# A nanobody at the helical surface of a PqqD family protein

The target was a PqqD family protein from Streptomycetaceae: MREDEEMWTRVRPVSGVTGSVGAGGTLELRRDATGARWTGGASAAAMWIALQQHGWRLDATAIDLGRAWGMDPLLVRVALGRWVDELLEQGVVEDASEPCLRNNPPGGLSEQS

The starting binder was a 124-residue nanobody: DVQLVESGGGLVQPGGSLRLSCAASGFTLSDYAVSWFRQAPGKEREFIGAIVWSDGVTYYAVSEKGRFTISRDNSKNTLYLQMNSLRPEDTAVYYCAAGRGSNLLLFAEDYDYWGQGTLVTVSS

Folding the sequences together gives this model.
């Protein structure tokens, strides 16, 4: 459970959500079951496409977009994260971050306590 | 009617400072990201920085980090750009722009409303 907004590492489209890019470079997202629609401009379309290309991983997507846009990837990561937060709130995408995996010490015993 | 009006441009010497204002009228900015762009002669418009009006958080292009500060006066519906340590390369027409959303909008094409621009000239 999150206490405040968090920066997601990976998301995925909720089942039944489809995205398309119109001739003008705008994004439309649609939930098939309800017909609900969301629209976005050129930056949203670019972020959606880049997320798909990078397995929906936010950090890798931001690095690629930063290079393509000639912008600091940290700034792009913030913009991407805020947009993804909105998509999460609207039920368009869902958290697909990998669990934090902790390696046990090699050859050692785990402490339980 | 929706309008954005920039002011505060002028001639300034290298190393000087200048504060630009962008007064908004005719709409509620709480649904908008409001940004500064600039356009130097012969160049494309360049993103400088933005504020997402709903939470007041500001963002800056890397090239301007540390020299420029964006702020707002919510009671006057006005955005400001404080520019310090100005260089001849900062000579440009400065625009404010507003685009719908609670998100950071990085492309000029994402903005629906534009001011007329205010000229800043940095020259000795």
């Amino acid at each position: 459970m999150r206490e405040d907004e968090e920066m997601w590492t990976r998301v995925r489209p909720v089942s039944g959500v489809t995205g398309s890019v119109g001739a003008g470079g705008t994004l439309e997202l649609r939930r098939d079951a309800t017909g609900a629609r969301w629209t976005g401009g050129a930056s949203a379309a670019a972020m959606w496409i880049a997320l798909q290309q990078h397995g929906w991983r936010l950090d890798a997507t931001a690095i690629d977009l930063g290079r393509a846009w000639g912008m600091d990837p940290l700034l792009v990561r913030v913009a991407l994260g805020r947009w993804v937060d909105e998509l999460l709130e609207q039920g368009v995408v869902e958290d697909a971050s990998e669990p934090c995996l902790r390696n046990n010490p090699p050859g050692g015993l785990s402490e339980q306590s | 009617d929706v309008q954005l009006v920039e002011s505060g441009g002028g001639l300034v010497q290298p190393g000087g400072s200048l504060r630009l204002s962008c007064a908004a009228s005719g709409f509620t900015l709480s649904d908008y990201a409001v940004s500064w762009f600039r356009q130097a002669p012969g160049k494309e418009r360049e993103f400088i920085g933005a504020i997402v009006w709903s939470d007041g958080v500001t963002y800056y292009a890397v090239s301007e980090k540390g020299r420029f500060t964006i702020s707002r006066d919510n009671s006057k519906n006005t955005l400001y750009l404080q520019m310090n340590s100005l260089r001849p390369e900062d000579t440009a027409v400065y625009y404010c722009a507003a685009g719908r959303g609670s998100n950071l909008l990085l492309f000029a094409e994402d903005y629906d409303y534009w001011g007329q621009g205010t000229l800043v000239t940095v020259s000795s």

The target site comprised helical residues, including Ala42, Ser43, Ala46, Trp69, Ala79, Arg82, Trp83 and Glu86, and a loop carrying Gly70, Met71 and Asp72. Numbering ran sequentially along each chain, not by an antibody scheme.

Every structure and binding verdict came from prediction rather than measurement. Each design was made from, and compared with, the best so far, called the incumbent. The starting nanobody could not be placed reliably on the target.

## The binder's loops and the helical face

Per the model, p.Phe107Tyr, in the binder's third complementarity-determining region (CDR3), probably boosted affinity greatly. A well-defined complex emerged, with Tyr107 lying against the target's Ala42, Ser43, Ala46 and Trp69 and hydrogen-bonding to Trp69. A ring tipped with a hydroxyl plausibly suited this partly polar patch, although the parent offered no dependable contacts for comparison. This design became the incumbent.

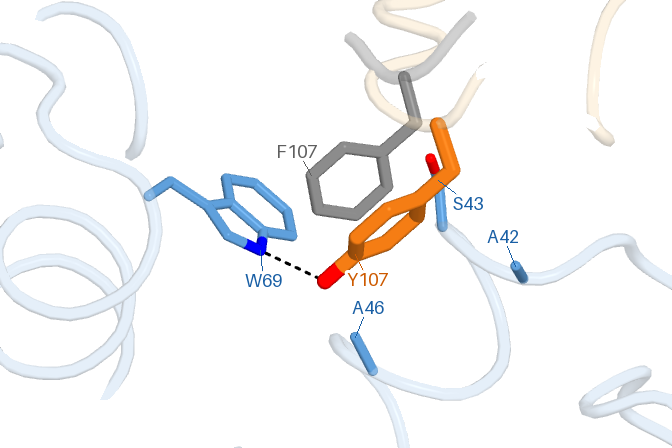
The change p.Phe107Tyr, old side chain gray and new orange, with target Ala42, Ser43, Ala46 and Trp69 in blue. Here and below, any dashes link polar atoms that lie close in one sampled model; the discussion ignores those that don't recur across predictions.

When p.Ala33Val, p.Asp55Asn and p.Leu106Val were set against the incumbent, the predicted advantage went to the new design. Position 33, in CDR1, made no lasting target contact either way. In CDR2, Asp55 had formed a salt bridge with target Arg82, which Asn55 only grazed. Val106, like the leucine, rested on target Trp69 and hydrogen-bonded through its backbone to Ser43. Binder Ser102 lost its hydrogen bond to target Glu86. These contacts did not explain the gain, but all three changes were carried forward.

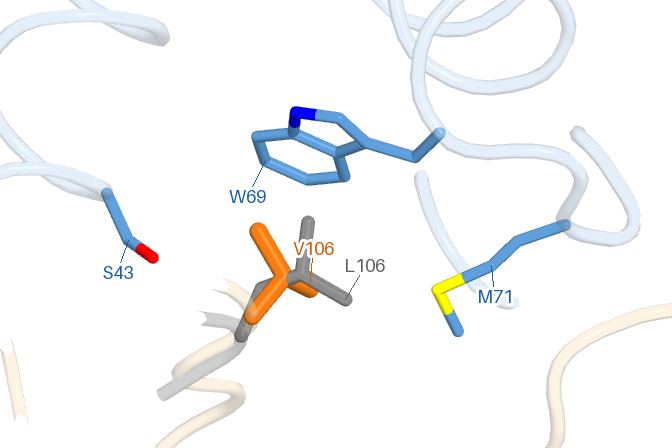
The change p.Leu106Val beside target Ser43, Trp69 and Met71.

Within CDR3, p.Asn103Val, p.Leu104Tyr and p.Tyr107Thr were predicted to disfavor binding strongly. Asn103 had touched target Ala79 and hydrogen-bonded to its backbone, while Leu104 had nestled among target Trp69, Met71 and Ala79. No credible complex remained. A lost polar group, crowding at 104 or the missing ring at 107 could each have contributed, and the incumbent stood.

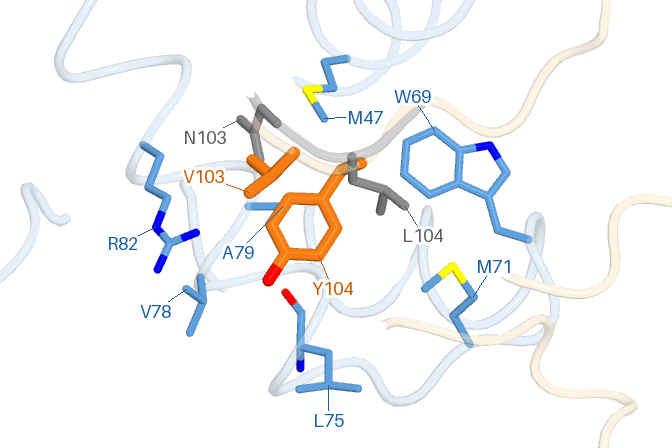
The changes p.Leu104Tyr and p.Asn103Val, overlaid on the earlier pose, near target Trp69, Met71 and Ala79.

The computed outcome of p.Asn103Thr with p.Leu105Gln was a more stable complex. Thr103 kept the hydrogen bond to the backbone of target Ala79 but shifted its packing to Trp83, perhaps because threonine offers both a hydroxyl and a methyl group. Gln105 settled against target Ser43, which leucine had only brushed. Binder Ser102 regained its bond to target Glu86, while binder Tyr59 drew away from target Met71 and Leu75. Neither change could be credited alone, and both entered the incumbent.

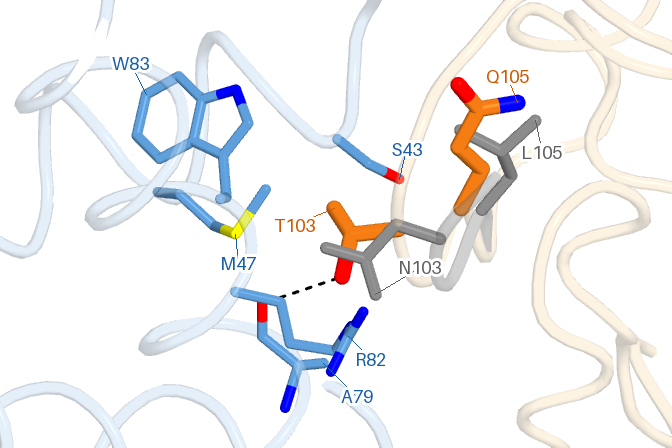
The changes p.Asn103Thr and p.Leu105Gln with target Ser43, Ala79 and Trp83.

## The surface around target Ser43

According to the model, p.Asn55Met, p.Gln105Asn and p.Asp110Leu probably lowered affinity sharply. Asn55 had scarcely reached target Arg82, and Gln105 had leaned on Ser43. Binder Asp110 had been more engaged, lying against target Ala42 and Ser43 and hydrogen-bonding to both backbones and the serine side chain. Leucine's side chain could make no such bonds, one possible reason why the design found no reliable placement.

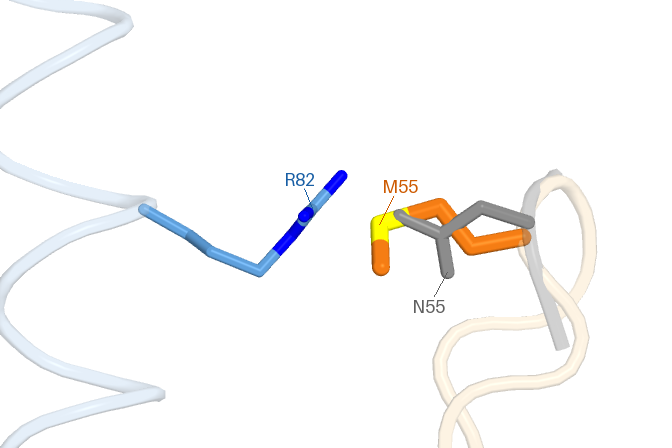
The change p.Asn55Met, overlaid on the earlier pose, beside target Arg82.

Between p.Tyr107Leu and the incumbent, modelled binding favored the incumbent. Leu107 still met target Ala42 but gave up Ser43, Ala46 and Trp69, including the hydrogen bond. A new contact between binder Val106 and target Met71 apparently did not compensate. The branched side chain seemed to cover this patch less well than a flat ring.

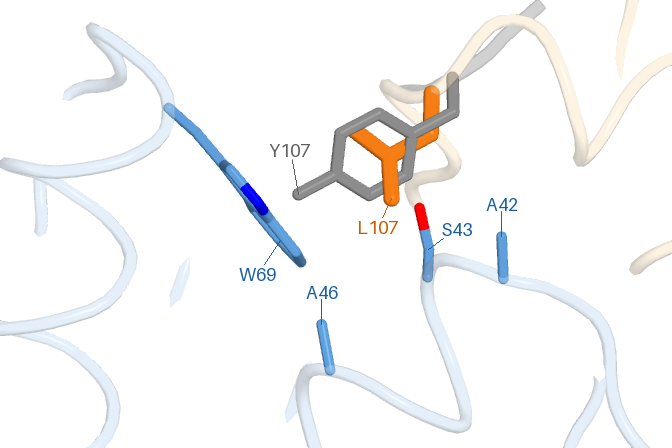
The change p.Tyr107Leu with target Ala42, Ser43, Ala46 and Trp69.

In the binding loop, p.Thr103Met, p.Val106Trp and p.Asp110Leu weighed heavily against predicted binding. The complex could no longer be modelled with confidence. The changes removed polar groups that had bonded to target Ala79, Ala42 and Ser43, and put a bulky indole where valine had met target Trp69. Their separate costs were unknown.

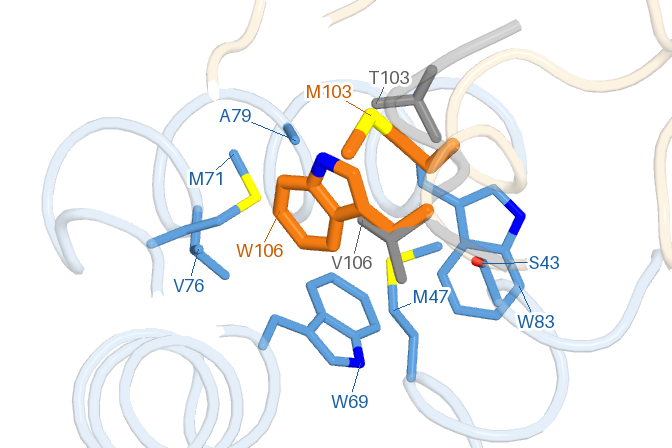
The changes p.Thr103Met and p.Val106Trp, overlaid on the earlier pose, near target Trp69, Ala79 and Trp83.

The expected result of p.Tyr107Pro was a greatly destabilized complex. No dependable arrangement replaced the one in which tyrosine had spanned target Ala42, Ser43, Ala46 and Trp69. Proline removed the aromatic surface and restricted the backbone, so it may also have distorted CDR3.

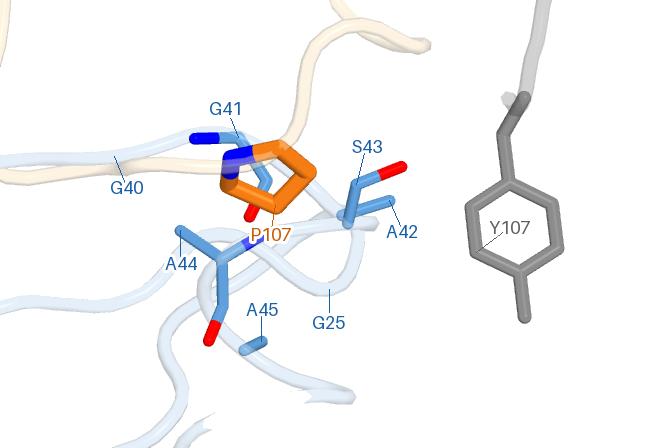
The change p.Tyr107Pro, overlaid on the earlier pose, near target Gly41, Ala42 and Ser43.

## The target helix bearing Ala79 and Glu86

By the model's estimate, p.Ser102Val with p.Gln105Thr probably reduced affinity steeply. Ser102 had hydrogen-bonded to target Glu86 and Gln105 had rested on Ser43, whereas the new design had no settled position. Valine lacked the hydroxyl and threonine had a shorter reach, and either difference might have mattered.

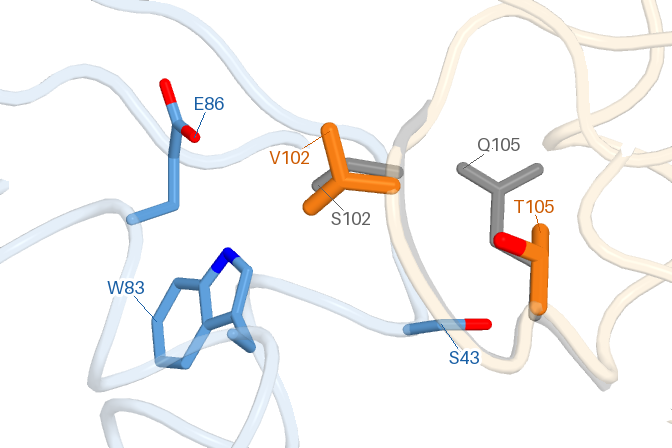
The changes p.Ser102Val and p.Gln105Thr with target Ser43, Trp83 and Glu86.

Comparing p.Thr103Phe, p.Leu104Gln and p.Asp110Ala with the incumbent gave the incumbent a large predicted advantage. The binder's placement became uncertain. Phenylalanine and alanine could not reproduce the side-chain hydrogen bonds to target Ala79, Ala42 and Ser43, and glutamine brought a polar amide to the largely nonpolar patch that Leu104 had occupied.

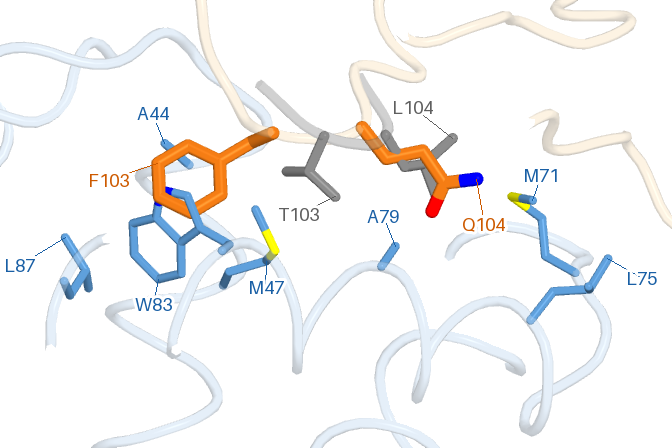
The changes p.Thr103Phe and p.Leu104Gln, overlaid on the earlier pose, near target Met71, Ala79 and Trp83.

## The patch between target Ala42 and Trp69

Within CDR3, the reversion p.Tyr107Phe had a roughly neutral influence on predicted binding. Phe107 retained target Ala42, Ser43 and Trp69 but lost Ala46 and the hydrogen bond. In this background the ring therefore seemed to matter more than the hydroxyl, and the contacts left tyrosine's large initial benefit unexplained. The incumbent kept Tyr107.

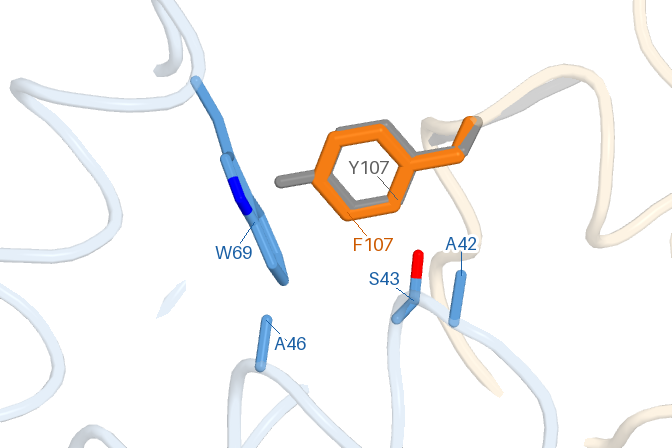
The change p.Tyr107Phe with target Ala42, Ser43, Ala46 and Trp69.

The modelled outcome of p.Thr103His with p.Tyr107Leu was a less stable complex. His103 stayed against target Trp83 and exchanged the hydrogen bond to Ala79 for one to Glu86. Leu107 again reached only target Ala42, and binder Val106 again met target Met71. Because leucine alone had fared similarly, loss of the ring was the likelier cause.

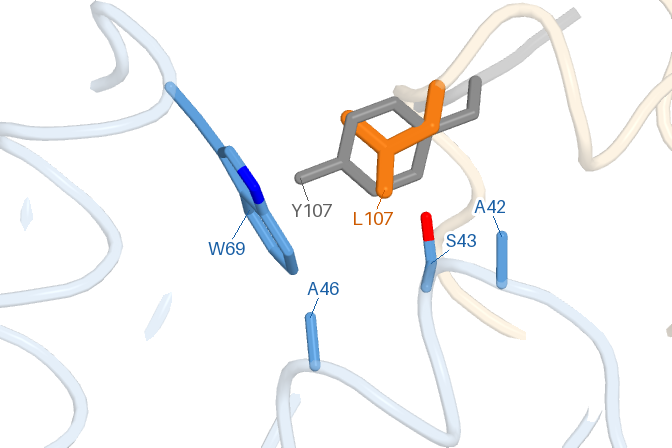
The change p.Tyr107Leu amid target Ala42, Ser43, Ala46 and Trp69.

## The target's Ala42 backbone and Met71 patch

Per the model, p.Asp110Gln probably lowered affinity by a wide margin. The aspartate's bonds to target Ala42 and Ser43 gave way to an undefined interface. Those residues lay at the start of a helix, where exposed backbone NH groups commonly welcome a carboxylate. Glutamine, longer and uncharged, presumably fitted that role poorly.

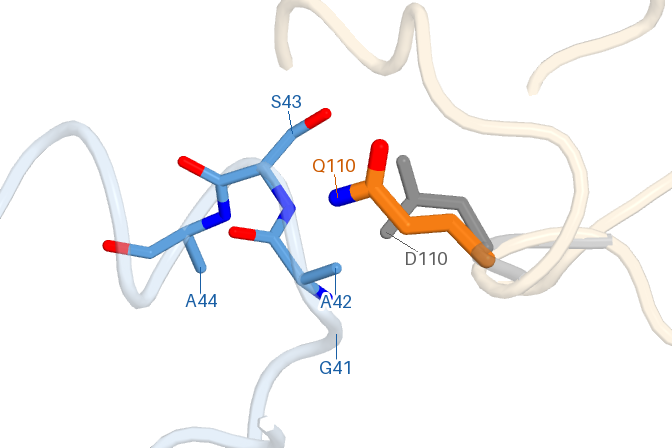
The change p.Asp110Gln, overlaid on the earlier pose, beside target Gly41 through Ala44.

For p.Thr103Ile, p.Leu104Asp and p.Val106Leu versus the incumbent, computed binding lay far in the incumbent's favor. No trustworthy complex was found. Isoleucine lacked the hydroxyl that had bonded to target Ala79, and aspartate put a charge where leucine had met target Trp69 and Met71. Leu106 had been accommodated against Trp69 earlier, which made the other changes likelier causes.

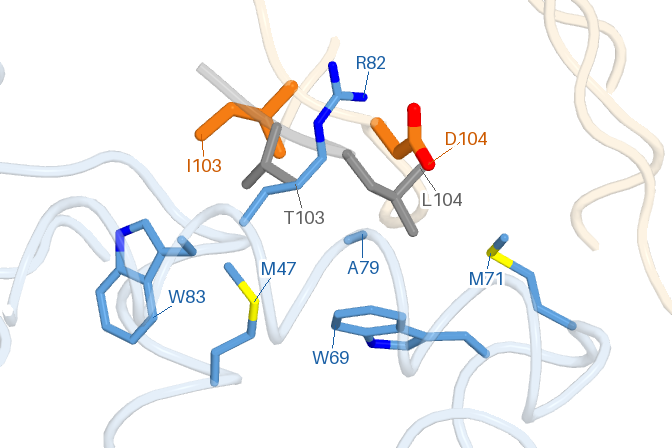
The changes p.Thr103Ile and p.Leu104Asp with target Trp69, Met71, Ala79 and Trp83.

In CDR3, p.Asp110Asn was predicted to disfavor binding severely. Although asparagine nearly matched aspartate in size and could still form hydrogen bonds, the binder lost its defined seat at target Ala42 and Ser43. Together with the glutamine result, this suggested that the negative charge itself mattered.

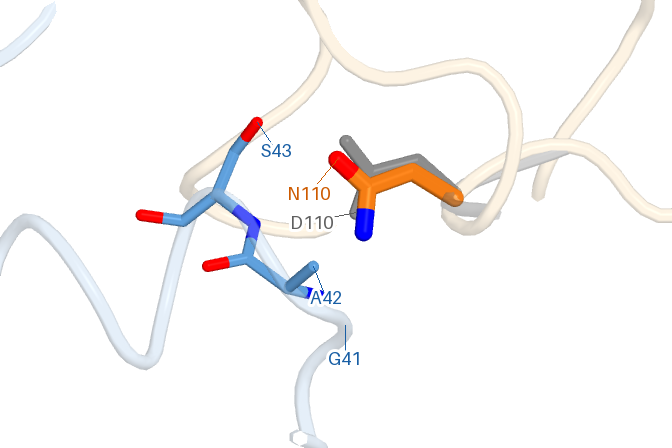
The change p.Asp110Asn, overlaid on the earlier pose, beside target Gly41, Ala42 and Ser43.

The predicted consequence of p.Leu104Asp with p.Asp110Phe was a much less stable complex. New contacts could not be assigned reliably. Both positions appeared mismatched, with a charge facing the nonpolar patch around target Met71 and a hydrophobic ring facing the backbone of Ala42 and Ser43.

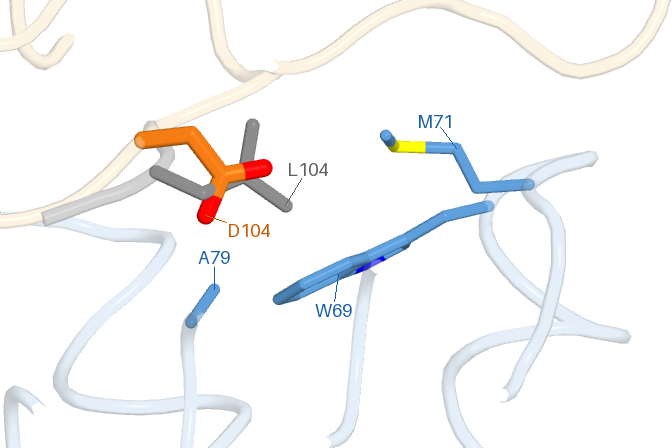
The change p.Leu104Asp, overlaid on the earlier pose, near target Trp69, Met71 and Ala79.

In the model, p.Tyr59Arg, p.Leu104Tyr and p.Val106Ala probably weakened affinity greatly. Tyr59, in CDR2, had shared target Ala79 with Leu104, and Val106 had adjoined target Trp69. The new design could not be positioned with confidence. Added charge, added bulk or a trimmed side chain could each have disturbed this nonpolar cluster.

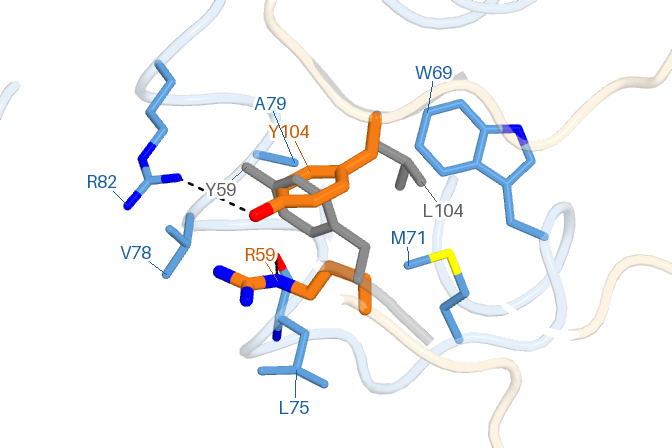
The changes p.Leu104Tyr and p.Tyr59Arg with target Trp69, Met71, Ala79 and Arg82.

## The interface as a whole

The best design combined p.Ala33Val, p.Asp55Asn, p.Asn103Thr, p.Leu105Gln, p.Leu106Val and p.Phe107Tyr: DVQLVESGGGLVQPGGSLRLSCAASGFTLSDYVVSWFRQAPGKEREFIGAIVWSNGVTYYAVSEKGRFTISRDNSKNTLYLQMNSLRPEDTAVYYCAAGRGSTLQVYAEDYDYWGQGTLVTVSS

It was predicted to bind far better than the start, with a confidently modelled interface. The framework also took part: binder Phe47 touched target Met71, and binder Val62 lay along target Gly70, Met71 and Asp72, sharing a backbone hydrogen bond with Gly70.

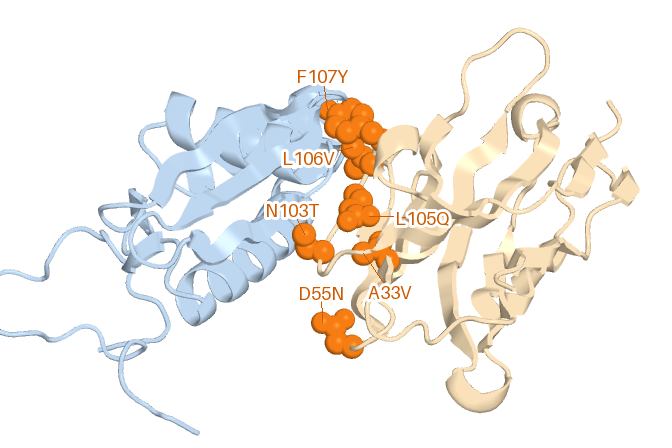
The final complex, target pale blue and binder pale orange, with side chains differing from the start as orange spheres.

The predictions favored an interface carried by CDR3. The clearest preferences, drawn from single changes, were for aspartate at binder position 110, facing target Ala42 and Ser43, and an aromatic ring at 107, reaching target Trp69. Tyrosine and phenylalanine served about equally there in the final background.

Evidence from combined changes was less certain. It favored serine at 102 to bond with target Glu86, threonine at 103 between target Ala79 and Trp83, and leucine at 104 against target Trp69, Met71 and Ala79. Glutamine at 105 and a compact valine at 106 completed the contact with target Ser43 and Trp69.

The predictions argued against removing the charge at 110, even with a similar amide, and against leucine or proline at 107. More tentatively, they discouraged polar, charged or bulkier residues at 104 and purely nonpolar side chains at 102 and 103.